# Antibody Fv variants against an ABM domain-containing protein

The target is an ABM domain-containing protein from Pseudomonadota. Its binding site spans a helical stretch, a short loop and the adjoining strand.

Target sequence: MIIVLGHVDIAPSDVDDFLNDIEAINPANKAGSGCLSYAVAIANRKAARLLVAERWQDQPSLSAHLARRETGAFVGKWSDRMQGEVLKYDAANERPLMA

Starting Fv: VH: QVQLQQWGAGLLKPSETLSLTCAVYGGSLSSYLWSWIRQPPGKGLEWIGEISHRGYTNYNPSLKSRVTMSVDTSKNQFSLKVSSVTAADTAVYFCARGYMILGIIGVWGKGTTVTVSS VL: QSVLTQPPSASGTPGQRVSISCSGSSSLLEIMAVWWYQQLPGTAPKLLIFSNDFRPSGVPDRFSGSKSGTSASLAISGLRSEDEADYYCAALNYDTGLLVFGTGTKVTVL

Predicted complex (target, then binder):
């Protein structure tokens, strides 16, 4: 399993447009995408910091999402207007928090 | 506006270690991946590797055994070492900044010419 | 390893359209985005196109990219003398993070 965690910083005036655009490319509702969960949420609205939390079945599923035309269009619109640190982790042995 | 300034020894003998440094002005090392790319005389571009400010590295497999990259966050710099150089390592070496999302390389240093004597 | 092959040269007269192909192994181009770089003589490369067909801010719209299957293309419409340069495609393997540059194409304006 791949876990993706991090943050994105944008202009405060862009927050709503950014969230709408990211929802339009959200892979979690697509059958066969391999996306187990996908969340981008406001951590600090005044500073316009957004948290990113994603879970992917495997690396090929994440890679296919990153290669989609819709993902490329999103990056084309936002790449010069955002900064951040978004990392991926290999994860194994998923279990309930208290197990 | 981010600018990259690079330096290092330009003339080496075979078996020496190539060492180059790139300083980042007008921006932070965080939020990006920092790369080295080389271009032998009259030839194409070859990606050497990348480093994050946290010390993550990924190297071209053809060079991995001889390459070490490092970062100095206090100086806002990152560096390349290539051990056991030969004439085949003669090239212009570029430092560059890549976006962490999709790895796009959009900012390049001016290049440093490194010549390994035969 | 993987190789991205480009024609060694291409040429045109001012105002013409020039196209540069980029061909790779199926594993590189079938599932990956392609980038394009311009390198003017004696200078560092400059990003022209990312993610197959997107232009960064400041790149003229006469530069366009496309990708189909195992092949990608850069087109320069309305060719100008300032477009005389070397052009490289590149692909990132999202599984491994490895970046591969194409063999390069020298564009000459006649």
């Amino acid at each position: 399993m791949i876990i993706v965690l991090g943050h994105v910083d944008i202009a405060p005036s862009d927050v709503d447009d950014f969230l709408n655009d990211i929802e339009a490319i959200n892979p979690a509702n697509k059958a066969g995408s391999g996306c187990l969960s996908y969340a981008v949420a406001i951590a600090n609205r005044k500073a316009a910091r957004l948290l990113v939390a994603e879970r992917w079945q495997d690396q090929p599923s994440l890679s296919a999402h990153l290669a989609r035309r819709e993902t490329g269009a999103f990056v084309g619109k936002w790449s010069d207007r955002m900064q951040g640190e978004v990392l991926k982790y290999d994860a194994a042995n998923e279990r309930p928090l208290m197990a | 506006q981010v600018q990259l300034q690079q330096w290092g020894a330009g003339l080496l003998k075979p078996s020496e270690t190539l060492s180059l440094t790139c300083a980042v002005y007008g921006g932070s090392l965080s939020s990006y991946l920092w790369s080295w790319i080389r271009q032998p005389p009259g030839k194409g571009l070859e990606w050497i590797g990348e480093i994050s400010h946290r010390g993550y590295t990924n190297y071209n497999p053809s060079l991995k055994s001889r390459v070490t990259m490092s970062v100095d966050t206090s100086k806002n710099q990152f560096s390349l070492k290539v051990s056991s150089v030969t004439a085949a390592d003669t090239a212009v070496y570029f430092c560059a900044r890549g976006y962490m999302i999709l790895g796009i390389i959009g900012v390049w240093g001016k290049g440093t010419t490194v010549t390994v004597s035969s | 390893q993987s190789v991205l092959t480009q024609p060694p040269s291409a040429s045109g007269t001012p105002g013409q359209r020039v196209s540069i192909s980029c061909s790779g192994s199926s594993s590189l181009l079938e599932i990956m985005a392609v980038w394009w770089y311009q390198q003017l003589p004696g200078t560092a490369p400059k990003l022209l196109i990312f993610s197959n067909d997107f232009r960064p801010s400041g790149v003229p719209d006469r530069f366009s990219g496309s990708k189909s299957g195992t092949s990608a293309s850069l087109a320069i419409s309305g060719l100008r003398s300032e477009d005389e340069a070397d052009y490289y495609c590149a692909a990132l393997n999202y599984d491994t993070g490895l970046l591969v540059f194409g063999t390069g194409t020298k564009v000459t304006v006649l």

Binder residues carry H: (heavy chain) or L: (light chain), and target residues have no prefix. Numbering is sequential along each chain. All structures and binding outcomes here are predictions, with no experimental measurements behind them. Each candidate is built on and compared with the working design, the best variant so far.

## 1. L:Phe54 to Leu

With L:Phe54 to Leu in place, the binder is predicted to outperform the starting design. In CDR-L2, phenylalanine rests against Gly72 and Ala73. Leucine keeps both and also reaches Arg69, perhaps because a branched side chain fits this helix better than a flat ring. Elsewhere, H:Ser31 and H:Tyr32 gain hydrogen bonds to Gln83. This becomes the working design.

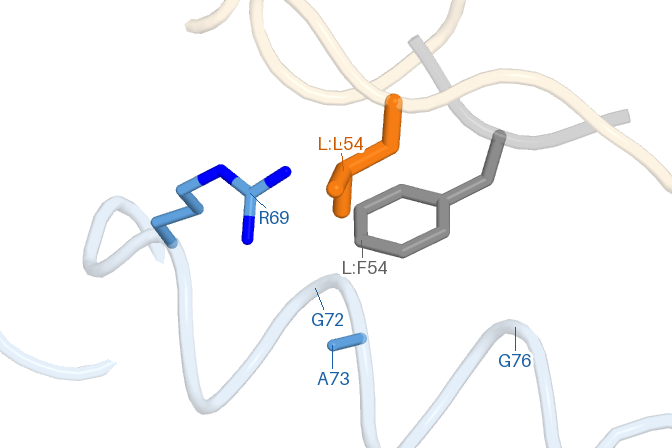
L:Phe54 to Leu beside Arg69, Gly72 and Ala73, with the old side chain gray, the new one orange and target residues blue. Only one of the repeated predictions is pictured each time, with dashes for its possible hydrogen bonds; a bond that most other predictions lack is treated as absent in the text.

## 2. H:Tyr99 to Arg

H:Tyr99 to Arg is computed to be unfavorable for binding. This CDR-H3 position still touches Ser79, and its hydrogen bond to Asp80 becomes a salt bridge, while H:Ile101 loses Val75. Because H:Arg97 already pairs with Asp80, a second positive charge may add little.

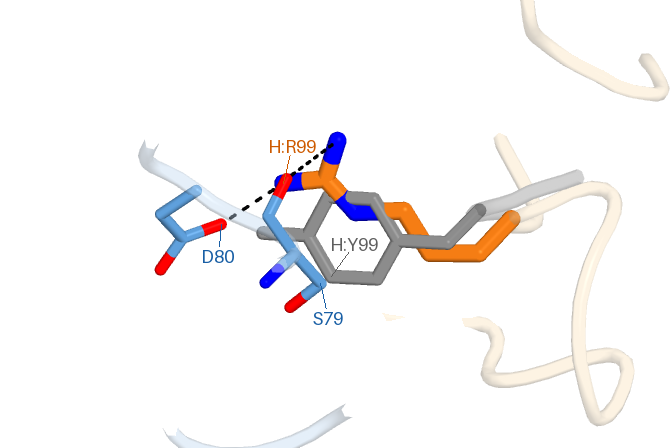
H:Tyr99 to Arg beside Ser79 and Asp80.

## 3. H:Ser30 to Val, H:Arg54 to Phe, L:Leu54 to His

Here three substitutions are examined together, and predicted binding is greatly diminished. H:30 stays peripheral. Phenylalanine at H:54, in CDR-H2, lies against Glu85 and Leu87 but cannot keep the salt bridge to Glu85. Histidine at L:54 bonds to the Ala73 backbone and loses Arg69. Either loss could matter, and their effects cannot be separated.

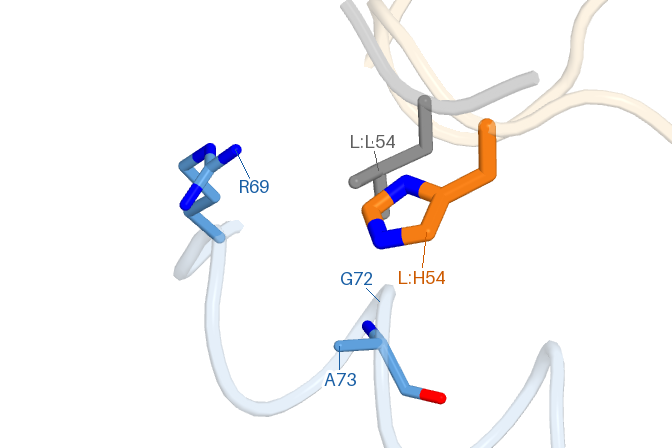
L:Leu54 to His beside Arg69, Gly72 and Ala73.

## 4. H:Arg97 to Lys, H:Tyr99 to Ala, L:Asp53 to Arg

This variant is predicted to lose affinity. Lysine preserves the salt bridge to Asp80, whereas alanine gives up the hydrogen bond there and hardly reaches Ser79. At L:53, a salt bridge with Arg69 gives way to two neighboring positive charges. Repulsion is a plausible cause, though it is not tested alone.

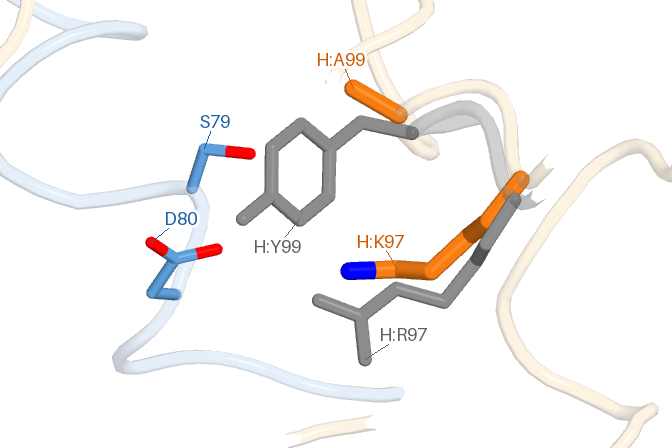
H:Tyr99 to Ala and H:Arg97 to Lys near Ser79 and Asp80.

## 5. H:Leu102 to Asp

Given H:Leu102 to Asp, the variant is expected to fall far short of the working design. This CDR-H3 leucine sits against Leu66 and Val75, while aspartate only grazes Val75. The likely cost is lost hydrophobic packing, compounded by a charge beside a nonpolar patch.

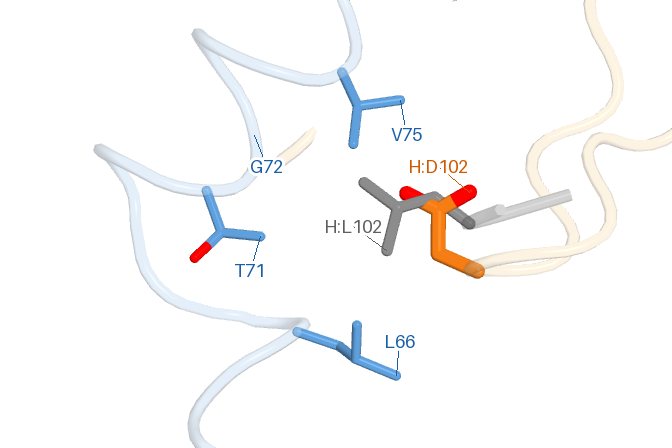
H:Leu102 to Asp near Leu66 and Val75.

## 6. H:Ser31 to Glu

With H:Ser31 to Glu, modelled binding comes out much weaker. The CDR-H1 serine hydrogen-bonds to Gln83 and the Gly84 backbone. Glutamate touches Gln83 but makes neither bond, and H:Tyr32 loses its own bond to Gln83. A long, charged side chain seems ill suited to this close approach to the strand.

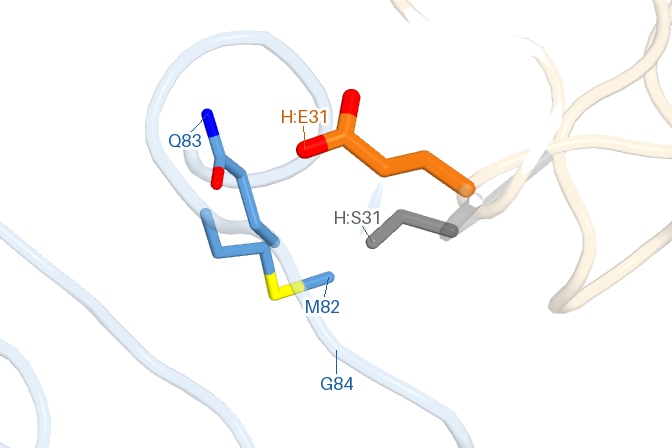
H:Ser31 to Glu beside Met82, Gln83 and Gly84.

## 7. H:Leu102 to Met

With H:Leu102 to Met in place, the binder is predicted to underperform the working design. Methionine keeps Val75 but trades Leu66 for Gly72, and the CDR-H1 hydrogen bonds to Gln83 disappear. Shape appears to matter here as well as hydrophobicity.

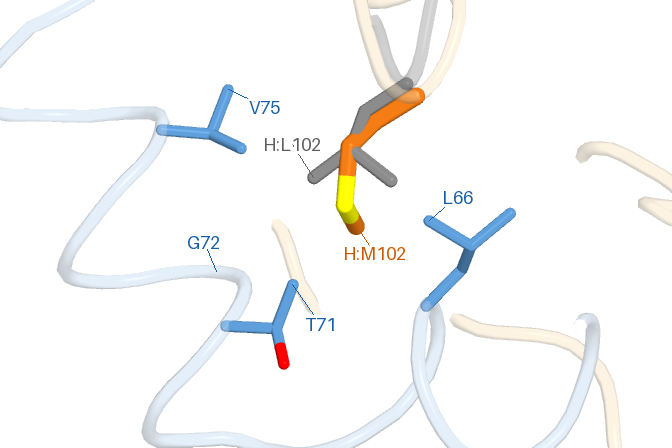
H:Leu102 to Met near Leu66, Gly72 and Val75.

## 8. H:Ser31 to Tyr

H:Ser31 to Tyr is modelled as unfavorable for binding. The ring spreads across Gln83, Gly84 and Glu85, but serine's hydrogen bonds are gone. Broader contact apparently does not make up for them.

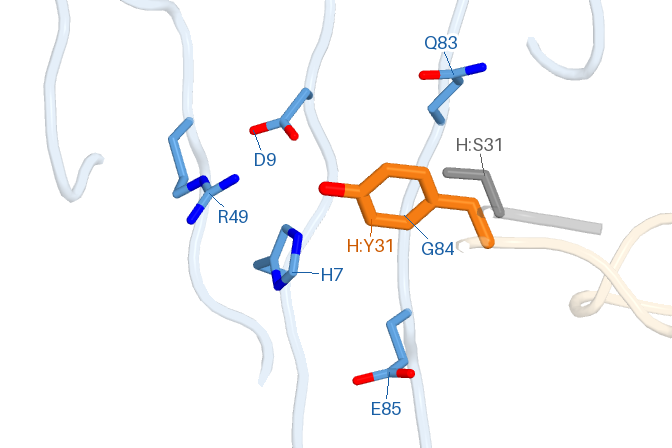
H:Ser31 to Tyr beside Gln83, Gly84 and Glu85.

## 9. L:Leu54 to Ile

Here L:Leu54 to Ile is examined, and predicted binding is essentially unaffected. Isoleucine covers Arg69, Gly72 and Ala73 as leucine does, suggesting that either branched aliphatic residue serves. The working design keeps leucine.

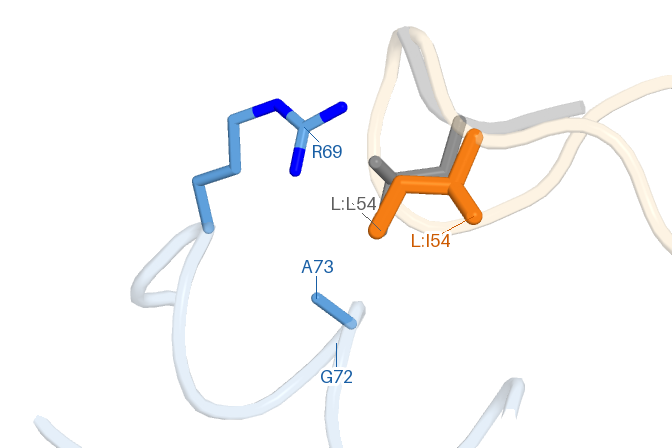
L:Leu54 to Ile beside Arg69, Gly72 and Ala73.

## 10. L:Leu54 to Glu

The L:Leu54 to Glu variant is predicted to suffer a large loss of affinity. Of leucine's contacts, glutamate retains only Ala73, and it forms no salt bridge with nearby Arg69. The CDR-H1 bonds to Gln83 also go. This spot seems to call for nonpolar cover despite the adjacent charge.

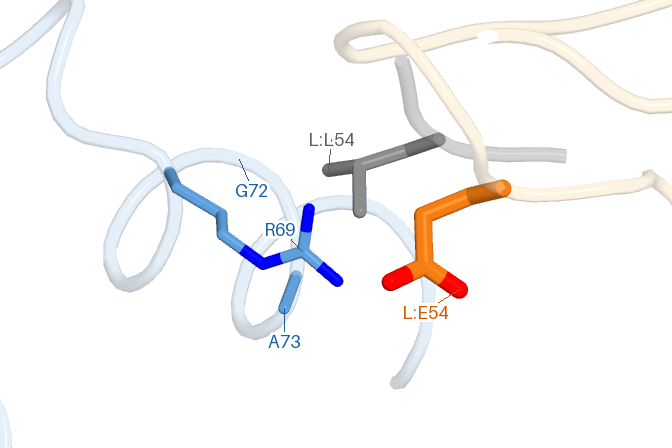
L:Leu54 to Glu near Arg69, Gly72 and Ala73.

## 11. H:Tyr32 to His, L:Tyr94 to Thr, L:Asp95 to Asn

Given these substitutions, the variant is expected to fall short of the working design. Histidine at H:32 lacks the hydrogen bond to Gln83. In CDR-L3, threonine adds hydrogen bonds with Gln59 and Ser63 but loses Ala67, while asparagine keeps Gln59 and Ser63 and drops a backbone hydrogen bond to Lys88. No single substitution can be blamed.

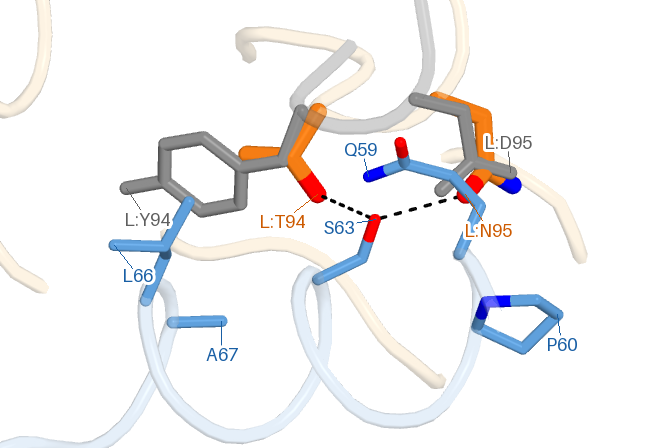
L:Tyr94 to Thr and L:Asp95 to Asn near Gln59, Ser63, Leu66 and Ala67.

## 12. H:Tyr99 to Arg, H:Leu102 to Met, L:Leu54 to Asp

With this combination, computed binding comes out much weaker. Arginine pairs with Asp80 and bonds to the Ser79 backbone, but methionine loses Leu66 and aspartate leaves Arg69, Gly72 and Ala73. The binder shifts on the target, and the salt bridge from L:Asp53 to Arg69 breaks. Both heavy-chain substitutions are also predicted to be unfavorable alone.

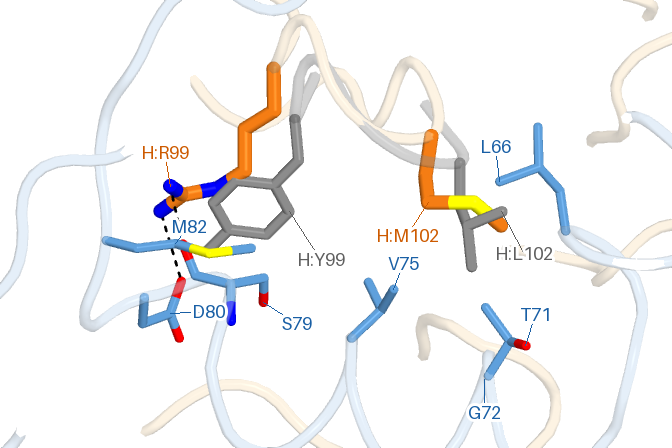
H:Tyr99 to Arg and H:Leu102 to Met near Leu66, Val75, Ser79 and Asp80.

## 13. L:Leu54 to Tyr

With L:Leu54 to Tyr in place, the binder is predicted to underperform the working design. Tyrosine hydrogen-bonds to Arg69 but loses Gly72, and the CDR-H1 bonds to Gln83 vanish. As with phenylalanine, the ring appears to fit less well than leucine.

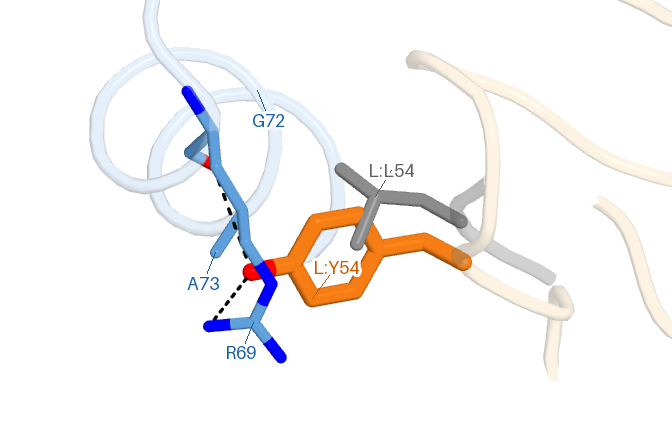
L:Leu54 to Tyr beside Arg69, Gly72 and Ala73.

## 14. H:Tyr99 to Val

H:Tyr99 to Val is computed to be favorable for binding. Valine keeps Ser79 and forgoes the hydrogen bond to Asp80, while neighboring H:Met100 gains contact with Gly84. Together with the arginine result, this suggests that a compact side chain matters more here than a polar link to Asp80. Valine enters the working design.

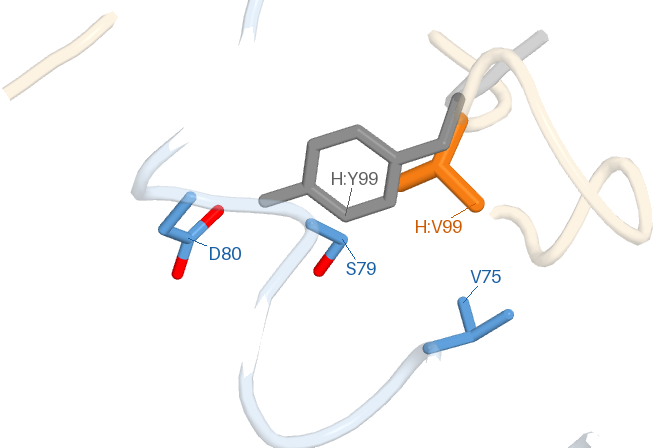
H:Tyr99 to Val near Val75, Ser79 and Asp80.

## 15. H:Ser31 to Gly, H:Val99 to Asn, L:Tyr94 to Trp

Here three substitutions are examined together, and predicted binding is enhanced. Glycine gives up serine's hydrogen bonds, and asparagine stays against Ser79. Tryptophan keeps Ser63, Leu66 and Ala67 and adds a backbone hydrogen bond to Lys88.

Along the strand, H:His53 now bonds to Glu85, H:Ile101 reaches Val86, and H:Met100 trades Glu85 for Gln83. These contacts may offset the lost bonds, but the gain belongs to the set. All three substitutions enter the working design.

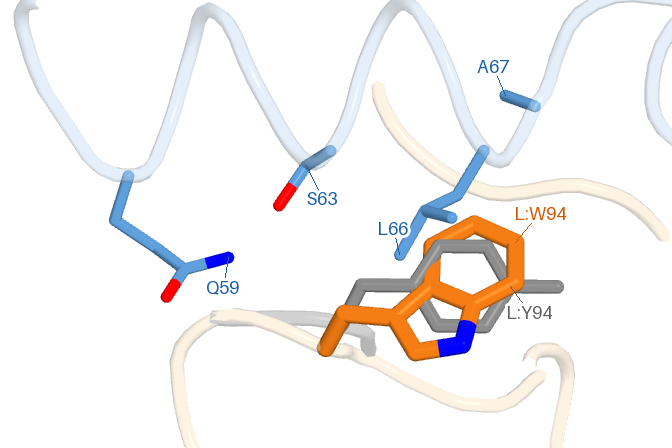
L:Tyr94 to Trp beside Ser63, Leu66 and Ala67.

## 16. L:Trp94 to Tyr

The L:Trp94 to Tyr variant is predicted to keep about the affinity of the working design. Tyrosine holds Ser63 and Leu66, loses Ala67, and makes a backbone hydrogen bond to Gln59 in place of Lys88. Tryptophan is therefore unlikely to explain the previous gain by itself, though it stays in the working design.

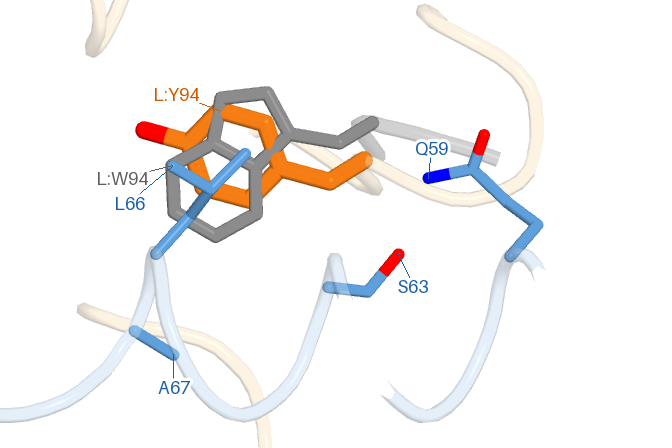
L:Trp94 to Tyr beside Gln59, Ser63, Leu66 and Ala67.

## 17. L:Leu54 to Asp

Given L:Leu54 to Asp, the variant is expected to fall far short of the working design. Aspartate loses Arg69 and Gly72 and only brushes Ala73, while H:His53 and H:Met100 also lose contacts. Like glutamate, it probably cannot replace leucine's nonpolar surface.

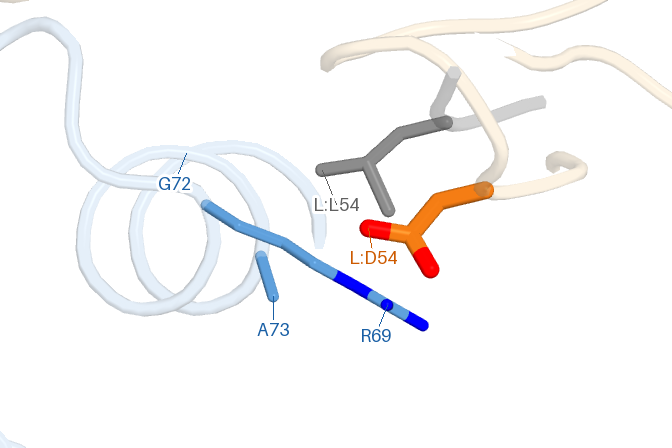
L:Leu54 to Asp near Arg69, Gly72 and Ala73.

## 18. H:Gly31 to Ser, L:Leu54 to Asp, L:Trp94 to Leu

With these substitutions, modelled binding comes out much weaker. Serine regains its bond to the Gly84 backbone, and leucine at L:94 still covers Ser63, Leu66 and Ala67. Aspartate again loses nearly all contact with the helix, and its effect alone in candidate 17 makes it the likeliest cause.

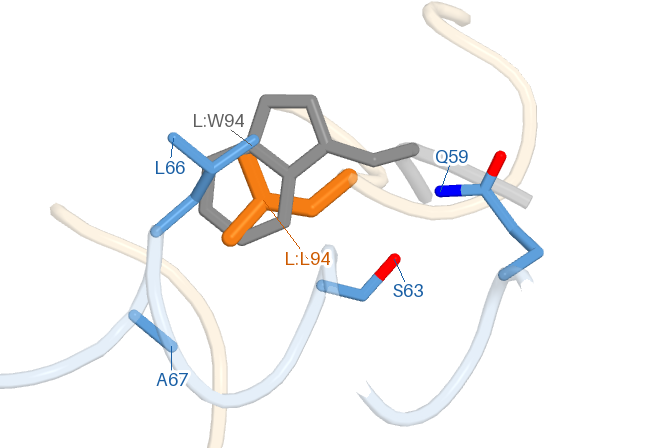
L:Trp94 to Leu beside Ser63, Leu66 and Ala67.

## The final design and what the target wants

Candidate 15 is the best overall and is predicted to bind far better than the start, with a confidently modelled interface. It carries H:Gly31, H:Asn99, L:Leu54 and L:Trp94.

Final Fv: VH: QVQLQQWGAGLLKPSETLSLTCAVYGGSLSGYLWSWIRQPPGKGLEWIGEISHRGYTNYNPSLKSRVTMSVDTSKNQFSLKVSSVTAADTAVYFCARGNMILGIIGVWGKGTTVTVSS VL: QSVLTQPPSASGTPGQRVSISCSGSSSLLEIMAVWWYQQLPGTAPKLLIFSNDLRPSGVPDRFSGSKSGTSASLAISGLRSEDEADYYCAALNWDTGLLVFGTGTKVTVL

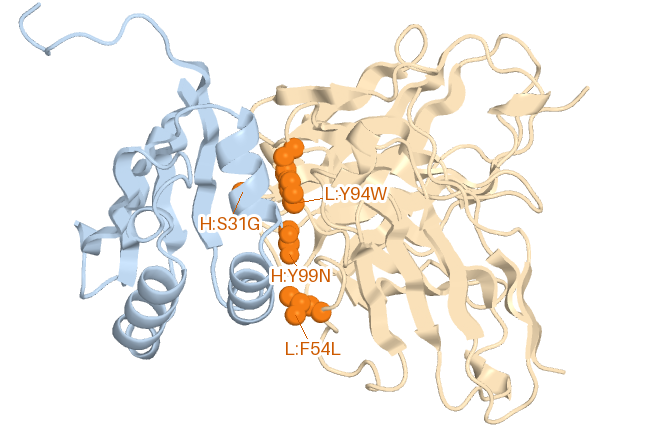
The final complex, with the target pale blue, the binder pale orange and side chains that differ from the start as orange spheres.

The predictions favor branched hydrophobic residues against the helical surface: leucine at H:102 for Leu66 and Val75, and leucine or isoleucine at L:54 for Arg69, Gly72 and Ala73. Tryptophan and tyrosine serve about equally at L:94. Small residues suit H:31 and compact, uncharged ones suit H:99, although glycine and asparagine are supported only in combination.

Around this core, the model places H:Met100 and H:Ile101 against the strand and pairs H:Arg54 with Glu85, H:Arg97 with Asp80 and L:Asp53 with Arg69. None of these positions is varied alone.

The predictions most strongly disfavor acidic residues at L:54, H:102 and H:31. They also argue against aromatic rings at L:54 or H:31, methionine at H:102 and arginine at H:99.